Mutating a nanobody against a Chryseobacterium protein-disulfide isomerase

A glutamate stood out on one helix of the target, a protein-disulfide isomerase from Chryseobacterium. Its charged side chain lay right beside a hydrophobic patch of isoleucine and valine, facing the second binding loop (CDR2) of a nanobody.

The target sequence, possibly a single domain of the protein: MSVLRIPVSPNDHVQGDPNTAKIVLVEYGDYQCPYCGHAFPLVKRFAEEHSDEVAFIFRNFPLTDSHEYAMAAATIAEAAGKQGKFWEMHDLIYNNQNMLNEDMLKECIKALKLDIHKVENDITTANLQDKIETDFEGGVRSGVNGTPSFFVNNQKWEDYDGTYDSFIDLLS

The starting nanobody: QVQLQESGGGLVQPGGSLRLSCAASGTTDSPLALGWYRQAPGKERELVASIFLEDPTNYAESVEGRFTISRDNVKNTLYLQMNSLKPEDTAMYYCRDFLRLSWGQGTQVTVSS

The predicted pose of the binder on its target:
């Protein structure tokens, strides 16, 4: 129960190279979770400053019972991913997390100049939600019971404490 | 949570018209992605029309030119104007919020001579 049950694959959103990185960091996260919002700038800094050593993967874990807009945000991020702009949308949503609702997501779509007809078609085919559900179920099987949950080299990272220093310790 | 309630179904003769309504409640903002599905007896539920933002963007080939999806953001209501109805349009019609993964209860449309 302490290991990642779903291996990193080409279907994942990846920054860096998971085949060569010393540290493969997987996050199960929720766009409406305040703790994920807190972690976002720490992870972004860590992955960017240590891009030679770190590969970062984000997987969806929307807590839909508690977070009214978590599924909507995850779906729009995946739609952006179909147009090569997953990370841009991911960052835009977290940077504006305090205003998250469907009107805010509309403005994010416009800001990134996404093809609106493609977004609509991708939403209606259910492929986006299937990917999100696969992420969620894989997280549950891996022992994720809240967000953010991190895995480092396939092992659940229990020492995350909400500080940047905890990420730096992974390099030791 | 968003709740969806359909209305406007009924019995109509071939060539007639109906306007379906779907009222959305339990939310303070306008849903981005809404649609109408239908399910005829013994068939799979199929997408009839969808609207994303202000643009009607998808229609089933079987209804194109006859049905028009629209919405009123002040009333938080989705509409389906159904013209030139055919017996093949007989089905239970459902409202869908794609981003909240919500369904309405359905409204029956029966087209018979």
């Amino acid at each position: 129960m302490s290991v990642l049950r779903i291996p990193v694959s080409p279907n994942d959103h990846v920054q860096g190279d998971p085949n060569t990185a010393k540290i493969v960091l997987v996050e199960y996260g929720d766009y409406q979770c305040p703790y994920c919002g807190h972690a976002f700038p720490l992870v972004k800094r860590f992955a960017e400053e240590h891009s030679d050593e770190v590969a970062f993967i984000f997987r969806n874990f929307p807590l839909t019972d508690s977070h009214e807009y978590a599924m909507a945000a995850a779906t729009i991020a995946e739609a952006a991913g179909k147009q090569g702009k997953f990370w841009e949308m991911h960052d835009l949503i977290y940077n504006n997390q305090n205003m998250l609702n469907e009107d805010m997501l509309k403005e994010c779509i416009k800001a990134l100049k996404l093809d609106i007809h493609k977004v609509e078609n991708d939403i209606t085919t259910a492929n986006l939600q299937d990917k999100i559900e696969t992420d969620f179920e894989g997280g549950v099987r891996s022992g994720v019971n809240g967000t953010p949950s991190f895995f480092v080299n396939n092992q659940k990272w229990e020492d995350y404490d909400g500080t940047y220093d905890s990420f730096i310790d992974l390099l030791s | 949570q968003v709740q969806l309630q359909e209305s406007g179904g009924g019995l109509v003769q071939p060539g007639g018209s109906l306007r379906l309504s779907c009222a959305a409640s339990g939310t303070t903002d306008s849903p981005l992605a809404l649609g109408w599905y239908r399910q005829a007896p013994g068939k799979e539920r199929e997408l009839v029309a969808s609207i994303f933002l202000e643009d009607p963007t998808n229609y089933a080939e079987s209804v194109e030119g006859r049905f028009t999806i629209s919405r009123d953001n002040v009333k938080n209501t989705l509409y389906l104007q159904m013209n030139s109805l055919k017996p093949e349009d007989t089905a239970m019609y459902y409202c869908r919020d794609f981003l909240r993964l919500s369904w309405g209860q359905g409204t029956q449309v029966t087209v018979s001579s």

All structures and effects on binding described here were computed, and none was measured. Residues are numbered sequentially along each chain, without an antibody numbering scheme.

The glutamate was target Glu120, hydrogen-bonded at the start to binder Ser50, Thr57 and Asn58, while binder Phe52 covered the neighboring patch. CDR1 lay against target Tyr69, Glu102 and Lys106. In CDR3, Leu99 nestled among target Ala72, Thr75, Ile76 and Ile123, and Arg100 paired with target Glu68 and Glu102. Each mutant was built on the best design so far and compared with it.

The first mutant, p.Phe52Arg/p.Asn58Ile, was predicted to impair binding severely. Binder Phe52 had touched target Ile109, Ile116, Val119, Glu120 and Ile123, whereas arginine reached only Glu120 and Thr124. Binder Ile58 found no stable partner to replace the asparagine's hydrogen bonds with target Glu120 and Asn121. Uncovering the hydrophobic patch was a plausible cause, although the two CDR2 mutations were not separated here. The starting design was kept.

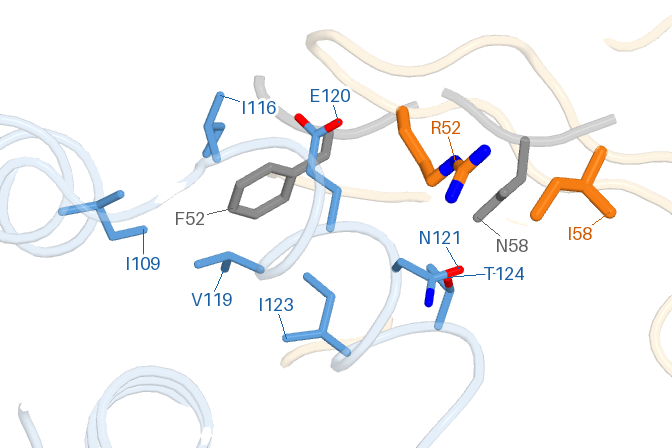
The p.Phe52Arg/p.Asn58Ile mutations, with old side chains in gray, new ones in orange and target residues, including Ile116, Glu120 and Asn121, in blue. Here and below, any dashes link polar atoms that lie close in one sampled model; only those that persist from model to model count as bonds in the text.

With p.Ala33Leu/p.Arg100Lys, predicted affinity increased. In CDR1, Ala33 had only grazed target Ile123, and the longer leucine rested against both Ile123 and Glu120. In CDR3, lysine kept the salt bridge to target Glu102 but gave up the arginine's contacts with Glu68 and Tyr69. Better filling of the space beside binder position 33 may have driven the gain, but neither mutation was tested alone. Both were carried forward.

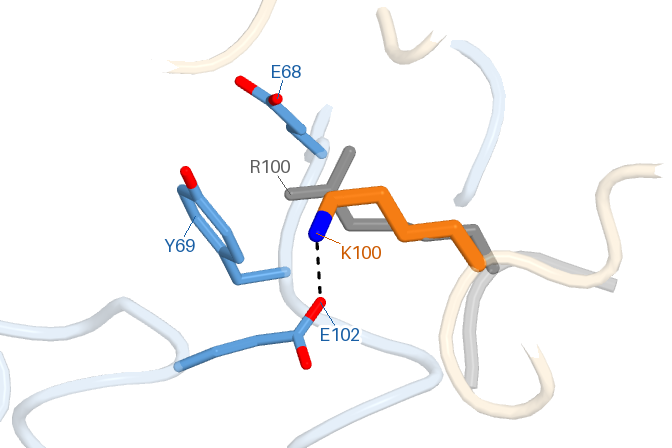
The p.Arg100Lys mutation beside target Glu68, Tyr69 and Glu102.

The mutant p.Leu33His/p.Leu99Ser scored far below the best design so far and was discarded. It could not be placed reliably on the target, so its contacts were unknown. The two leucines had converged on target Ile123, with binder Leu99 also covering target Ala72, Thr75 and Ile76, and polar replacements probably suited this largely nonpolar surface poorly.

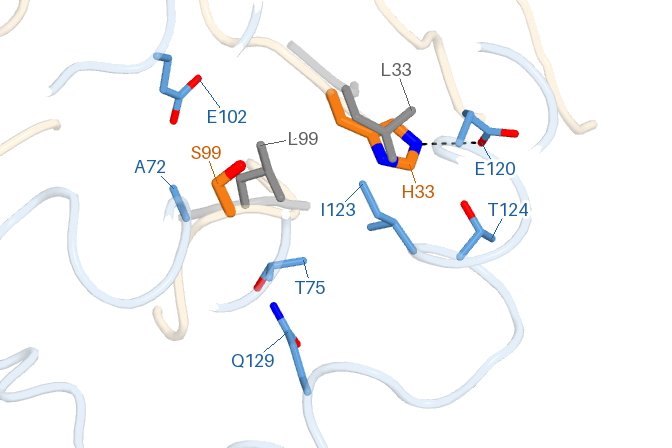
The p.Leu33His/p.Leu99Ser mutations with target residues including Ala72, Thr75, Glu120 and Ile123.

In CDR1, p.Ser30Asn left predicted affinity about the same. The serine's backbone hydrogen bond with target Asp103 gave way to glancing contact with Glu102 and Asp103, which suggested that this bond contributed little. The binder kept Ser30.

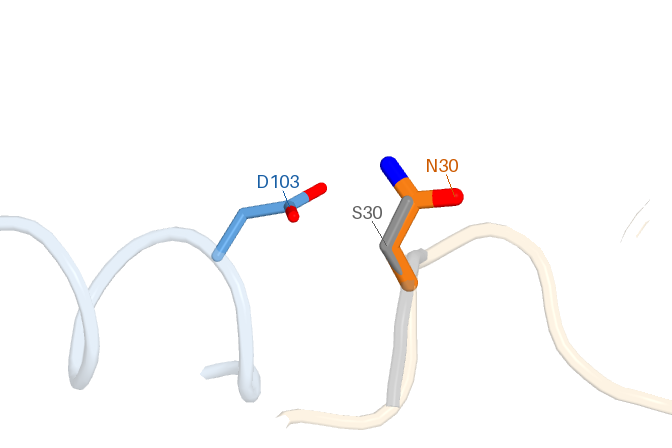
The p.Ser30Asn mutation next to target Asp103.

The pair p.Ser30His/p.Pro56Asp was computed to be favorable. Histidine retained the backbone hydrogen bond with target Asp103 and added a side-chain hydrogen bond and packing there. In CDR2, where Pro56 had made no lasting contact, aspartate leaned on target Ile116 and hydrogen-bonded to His117, despite the like charge of nearby Glu120. Binder Glu54 also gained a salt bridge to target Lys106. Either new polar side chain could have helped, and the double mutant became the best design so far.

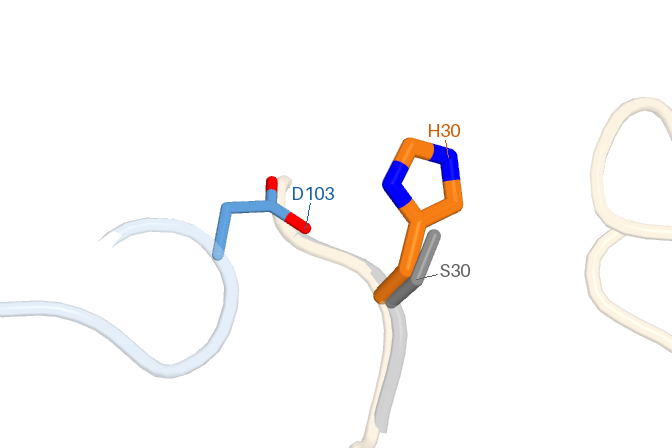
The p.Ser30His mutation next to target Asp103.

The mutant p.Asn58Asp scored level with that design and was not adopted. By this stage binder Asn58 only brushed target Glu120, so there was little to lose. Aspartate put a negative charge near that glutamate, and any repulsion was apparently mild or offset by new packing of binder Lys100 against target Glu68 and Tyr69.

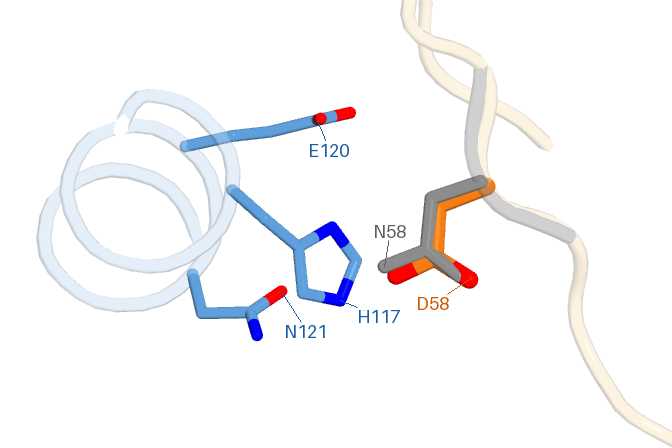
The p.Asn58Asp mutation with target His117, Glu120 and Asn121.

At the same position, p.Asn58Ile was predicted to improve binding. In place of the asparagine's marginal contact, isoleucine lay along target His117, Glu120 and Asn121, and its backbone hydrogen-bonded to Glu120. Even polar residues offer carbon surfaces on which a nonpolar side chain can rest. Salt bridges also appeared from binder Glu54 to target Lys110 and from binder Lys100 to target Glu68. The mutation was carried forward. Its success pointed to Arg52 as the likely problem in the first mutant, although the surrounding design had since changed.

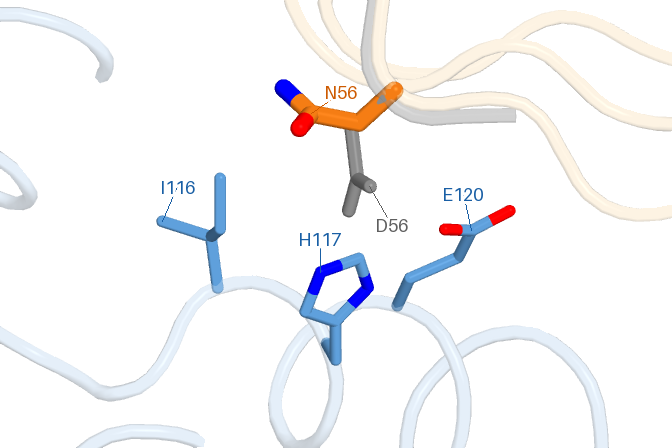
The p.Asp56Asn mutation with target Ile116, His117 and Glu120.



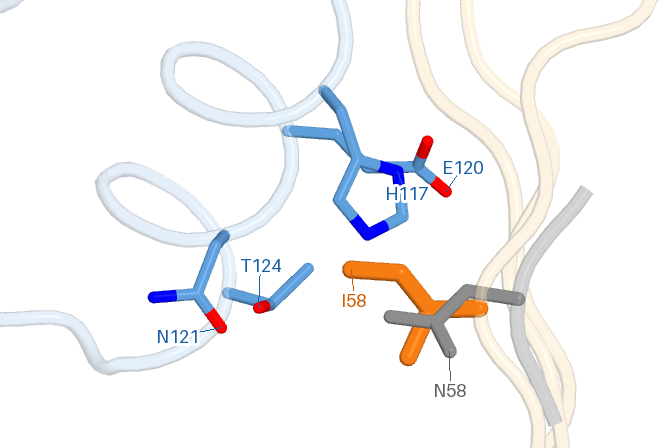
The p.Asn58Ile mutation with target His117, Glu120, Asn121 and Thr124.

Just before that isoleucine was introduced, while the best design so far still had Asn58, p.Asp56Asn had been computed to be neutral and set aside. Asparagine stayed against target Ile116 but lost both the hydrogen bond to His117 and the like-charge approach to Glu120, changes that may have canceled.

Built on the Ile58 design, p.Leu53Trp/p.Thr57Asn made no appreciable difference to predicted affinity. Tryptophan kept the leucine's contact with target Lys106 but not Ile116, and binder position 57 remained at the fringe of the interface. The backbone of binder Ile51 gained a hydrogen bond to target Glu120, while binder Glu54 lost its salt bridges. The extra bulk brought no evident advantage, and neither CDR2 mutation was kept.

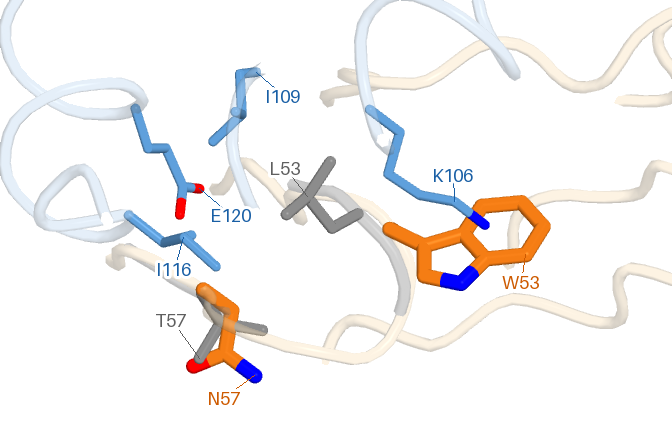
The p.Leu53Trp/p.Thr57Asn mutations with target Lys106, Ile109, Ile116 and Glu120.

Predicted affinity decreased sharply with p.Phe52Leu/p.Phe98Gln. Leucine touched target Glu120 but no longer reached Ile116 or Val119. In CDR3, glutamine merely skimmed target Thr124, where Phe98 had packed against Ile123 and Thr124 and made a backbone hydrogen bond to Gln129. Each mutation removed a broad aromatic surface, so either could have been costly. Both phenylalanines stayed.

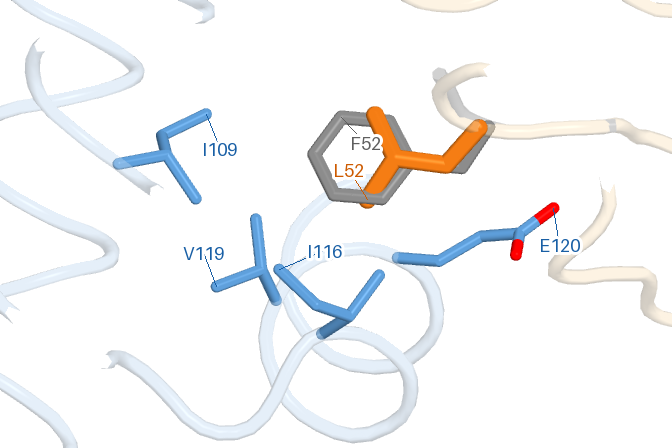
The p.Phe52Leu mutation facing target Ile109, Ile116, Val119 and Glu120.

The combination p.Asp56Glu/p.Ile58Tyr was computed to be unfavorable and was dropped. Glutamate reproduced the aspartate's contacts, but tyrosine lost the isoleucine's fit along target His117, Glu120 and Asn121, together with its backbone hydrogen bond. The salt bridge from binder Glu54 to target Lys110 also disappeared. The contacts made the bulky ring at position 58 the likelier cause.

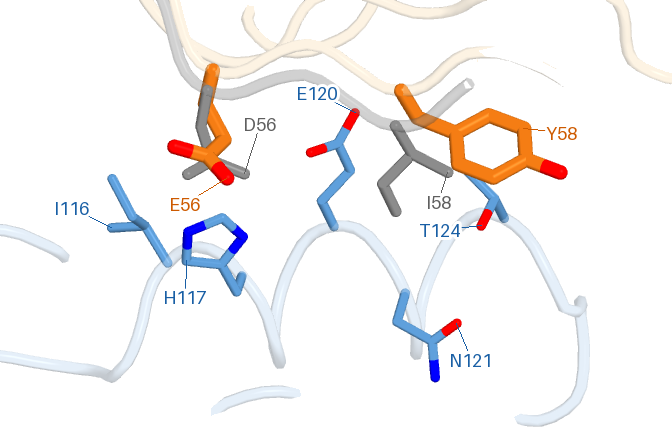
The p.Asp56Glu/p.Ile58Tyr mutations with target residues including Ile116, His117, Glu120 and Asn121.

Next, p.His30Arg/p.Asp56Leu scored below the best design so far. Arginine might have seemed a natural partner for target Glu102 and Asp103, yet it hardly met them, and the histidine's hydrogen bonds to Asp103 were lost. Leucine still lay on target Ile116 and His117 but could not hydrogen-bond through its side chain, and binder Ile58 slipped off His117. Lost polar contacts at either site may have contributed, and neither mutation was retained.

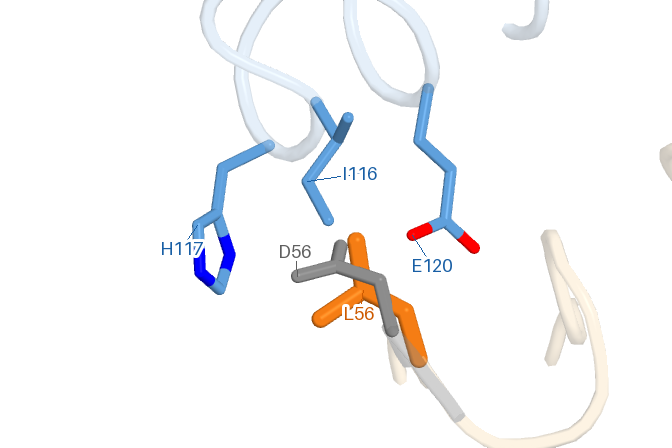
The p.Asp56Leu mutation beside target Ile116, His117 and Glu120.

The mutant p.Pro31Trp/p.Phe52Leu was predicted to impair binding greatly. No dependable model of the complex emerged, so new contacts could not explain the result. In CDR1, Pro31 had scarcely touched target Glu102, but proline restricts the backbone and may have helped shape the loop. The mutant also lacked the ring that had covered target Ile116 and Val119. It was rejected.

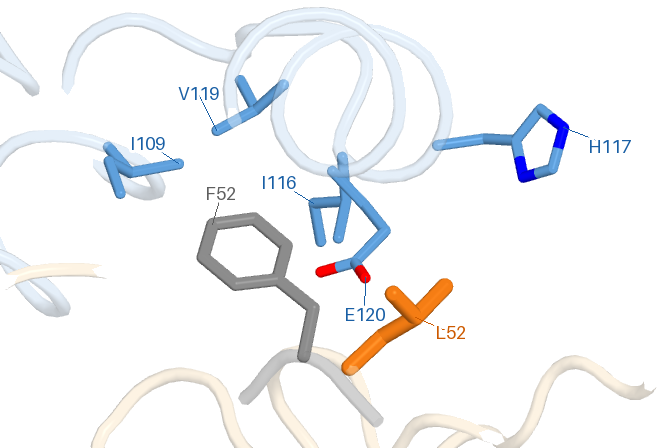
The p.Phe52Leu mutation with target Ile109, Ile116, His117, Val119 and Glu120.

With p.Asp56Ser, predicted affinity was essentially unchanged. Serine gave up the aspartate's packing but hydrogen-bonded to target His117 and Glu120 without bringing a like charge. Binder Glu54 lost its salt bridges and binder Leu32 left target Ile76, again at no net cost, which suggested that these contacts were replaceable. The design kept Asp56.

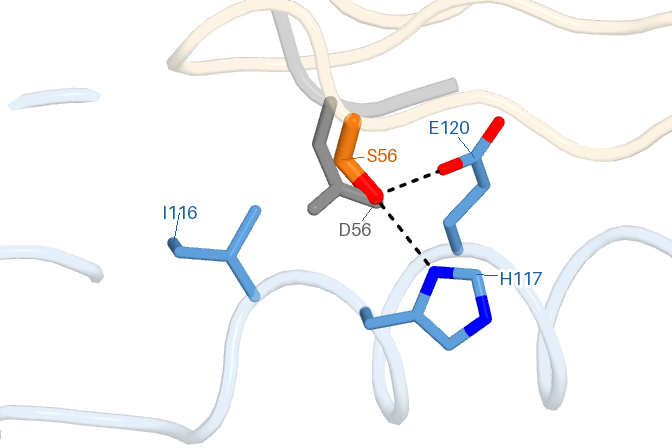
The p.Asp56Ser mutation near target Ile116, His117 and Glu120.

The pair p.Pro31Tyr/p.Phe52His was computed to be strongly unfavorable. Histidine abandoned target Ile116 and Val119 and hydrogen-bonded to Asn121 and Thr124 instead. Tyrosine made new contacts with target Asp103, Lys106 and Glu120, while binder Leu32 lost its backbone hydrogen bond to target Glu102. The added polar contacts apparently could not compensate for an uncovered hydrophobic patch, a rearranged CDR1 or both. The mutant was set aside.

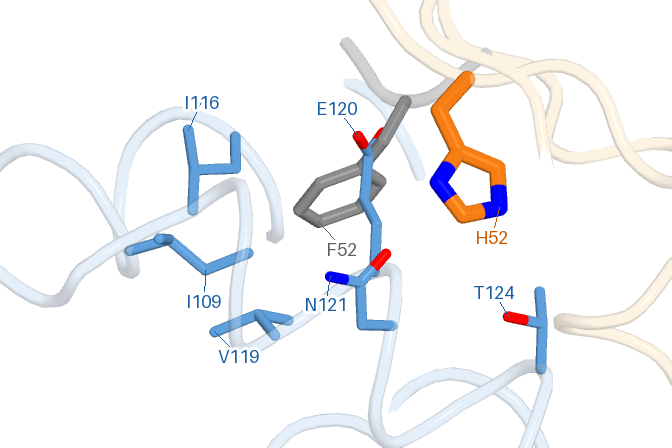
The p.Phe52His mutation with target residues including Ile116, Val119, Asn121 and Thr124.

For p.Asp56Pro/p.Lys100Arg, which restored two starting residues, predicted affinity decreased. Proline lost the aspartate's contacts with target Ile116 and His117, and binder Ile58 also parted from His117. Arginine kept the salt bridges to target Glu68 and Glu102 and added packing and a hydrogen bond to the Glu68 backbone. Proline therefore seemed the more probable cause, though it was not isolated. Neither reversion was adopted.

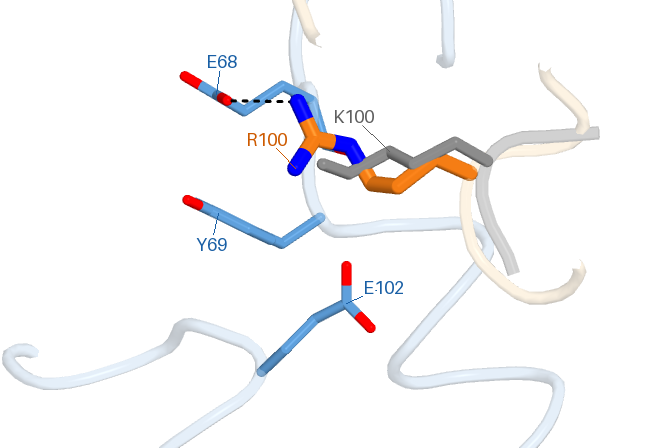
The p.Lys100Arg mutation beside target Glu68, Tyr69 and Glu102.

The best design overall was p.Ser30His/p.Ala33Leu/p.Pro56Asp/p.Asn58Ile/p.Arg100Lys. It scored far above the starting nanobody, and its interface was predicted with confidence.

Its sequence: QVQLQESGGGLVQPGGSLRLSCAASGTTDHPLLLGWYRQAPGKERELVASIFLEDDTIYAESVEGRFTISRDNVKNTLYLQMNSLKPEDTAMYYCRDFLKLSWGQGTQVTVSS

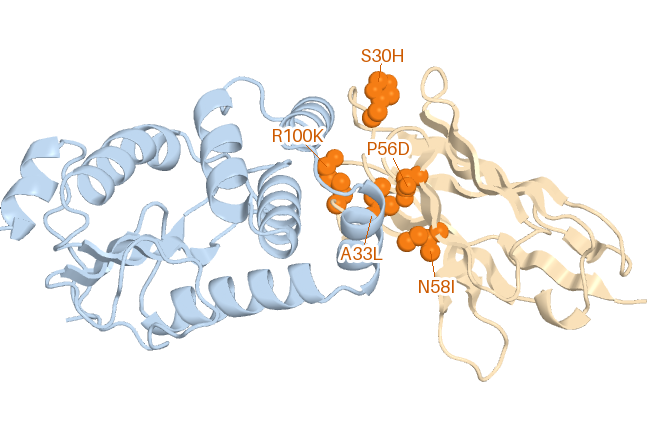
The whole final complex, with the target in pale blue, the binder in pale orange and side chains that differ from the start as orange spheres.

For this target, the predictions favored a hydrophobic center with polar contacts around it. The center comprised binder Phe52 on target Ile116 and Val119, and binder Leu33, Phe98 and Leu99 around target Ile123. Every mutant that replaced one of these four fared far worse, although each carried two mutations. The clearest single gain came from binder Ile58, a branched aliphatic side chain lying along target His117, Glu120 and Asn121.

At the rim, the predictions favored designs with histidine at binder position 30, hydrogen-bonded to target Asp103, and a small polar residue at binder position 56, where aspartate, asparagine and serine performed alike. A positive side chain at binder position 100 complemented target Glu68 and Glu102, with no established preference between lysine and arginine. The computed outcomes argued for caution with large aromatic residues at binder positions 31 and 58 and with proline or leucine at 56, and most strongly against replacing Phe52 or making the hydrophobic center polar.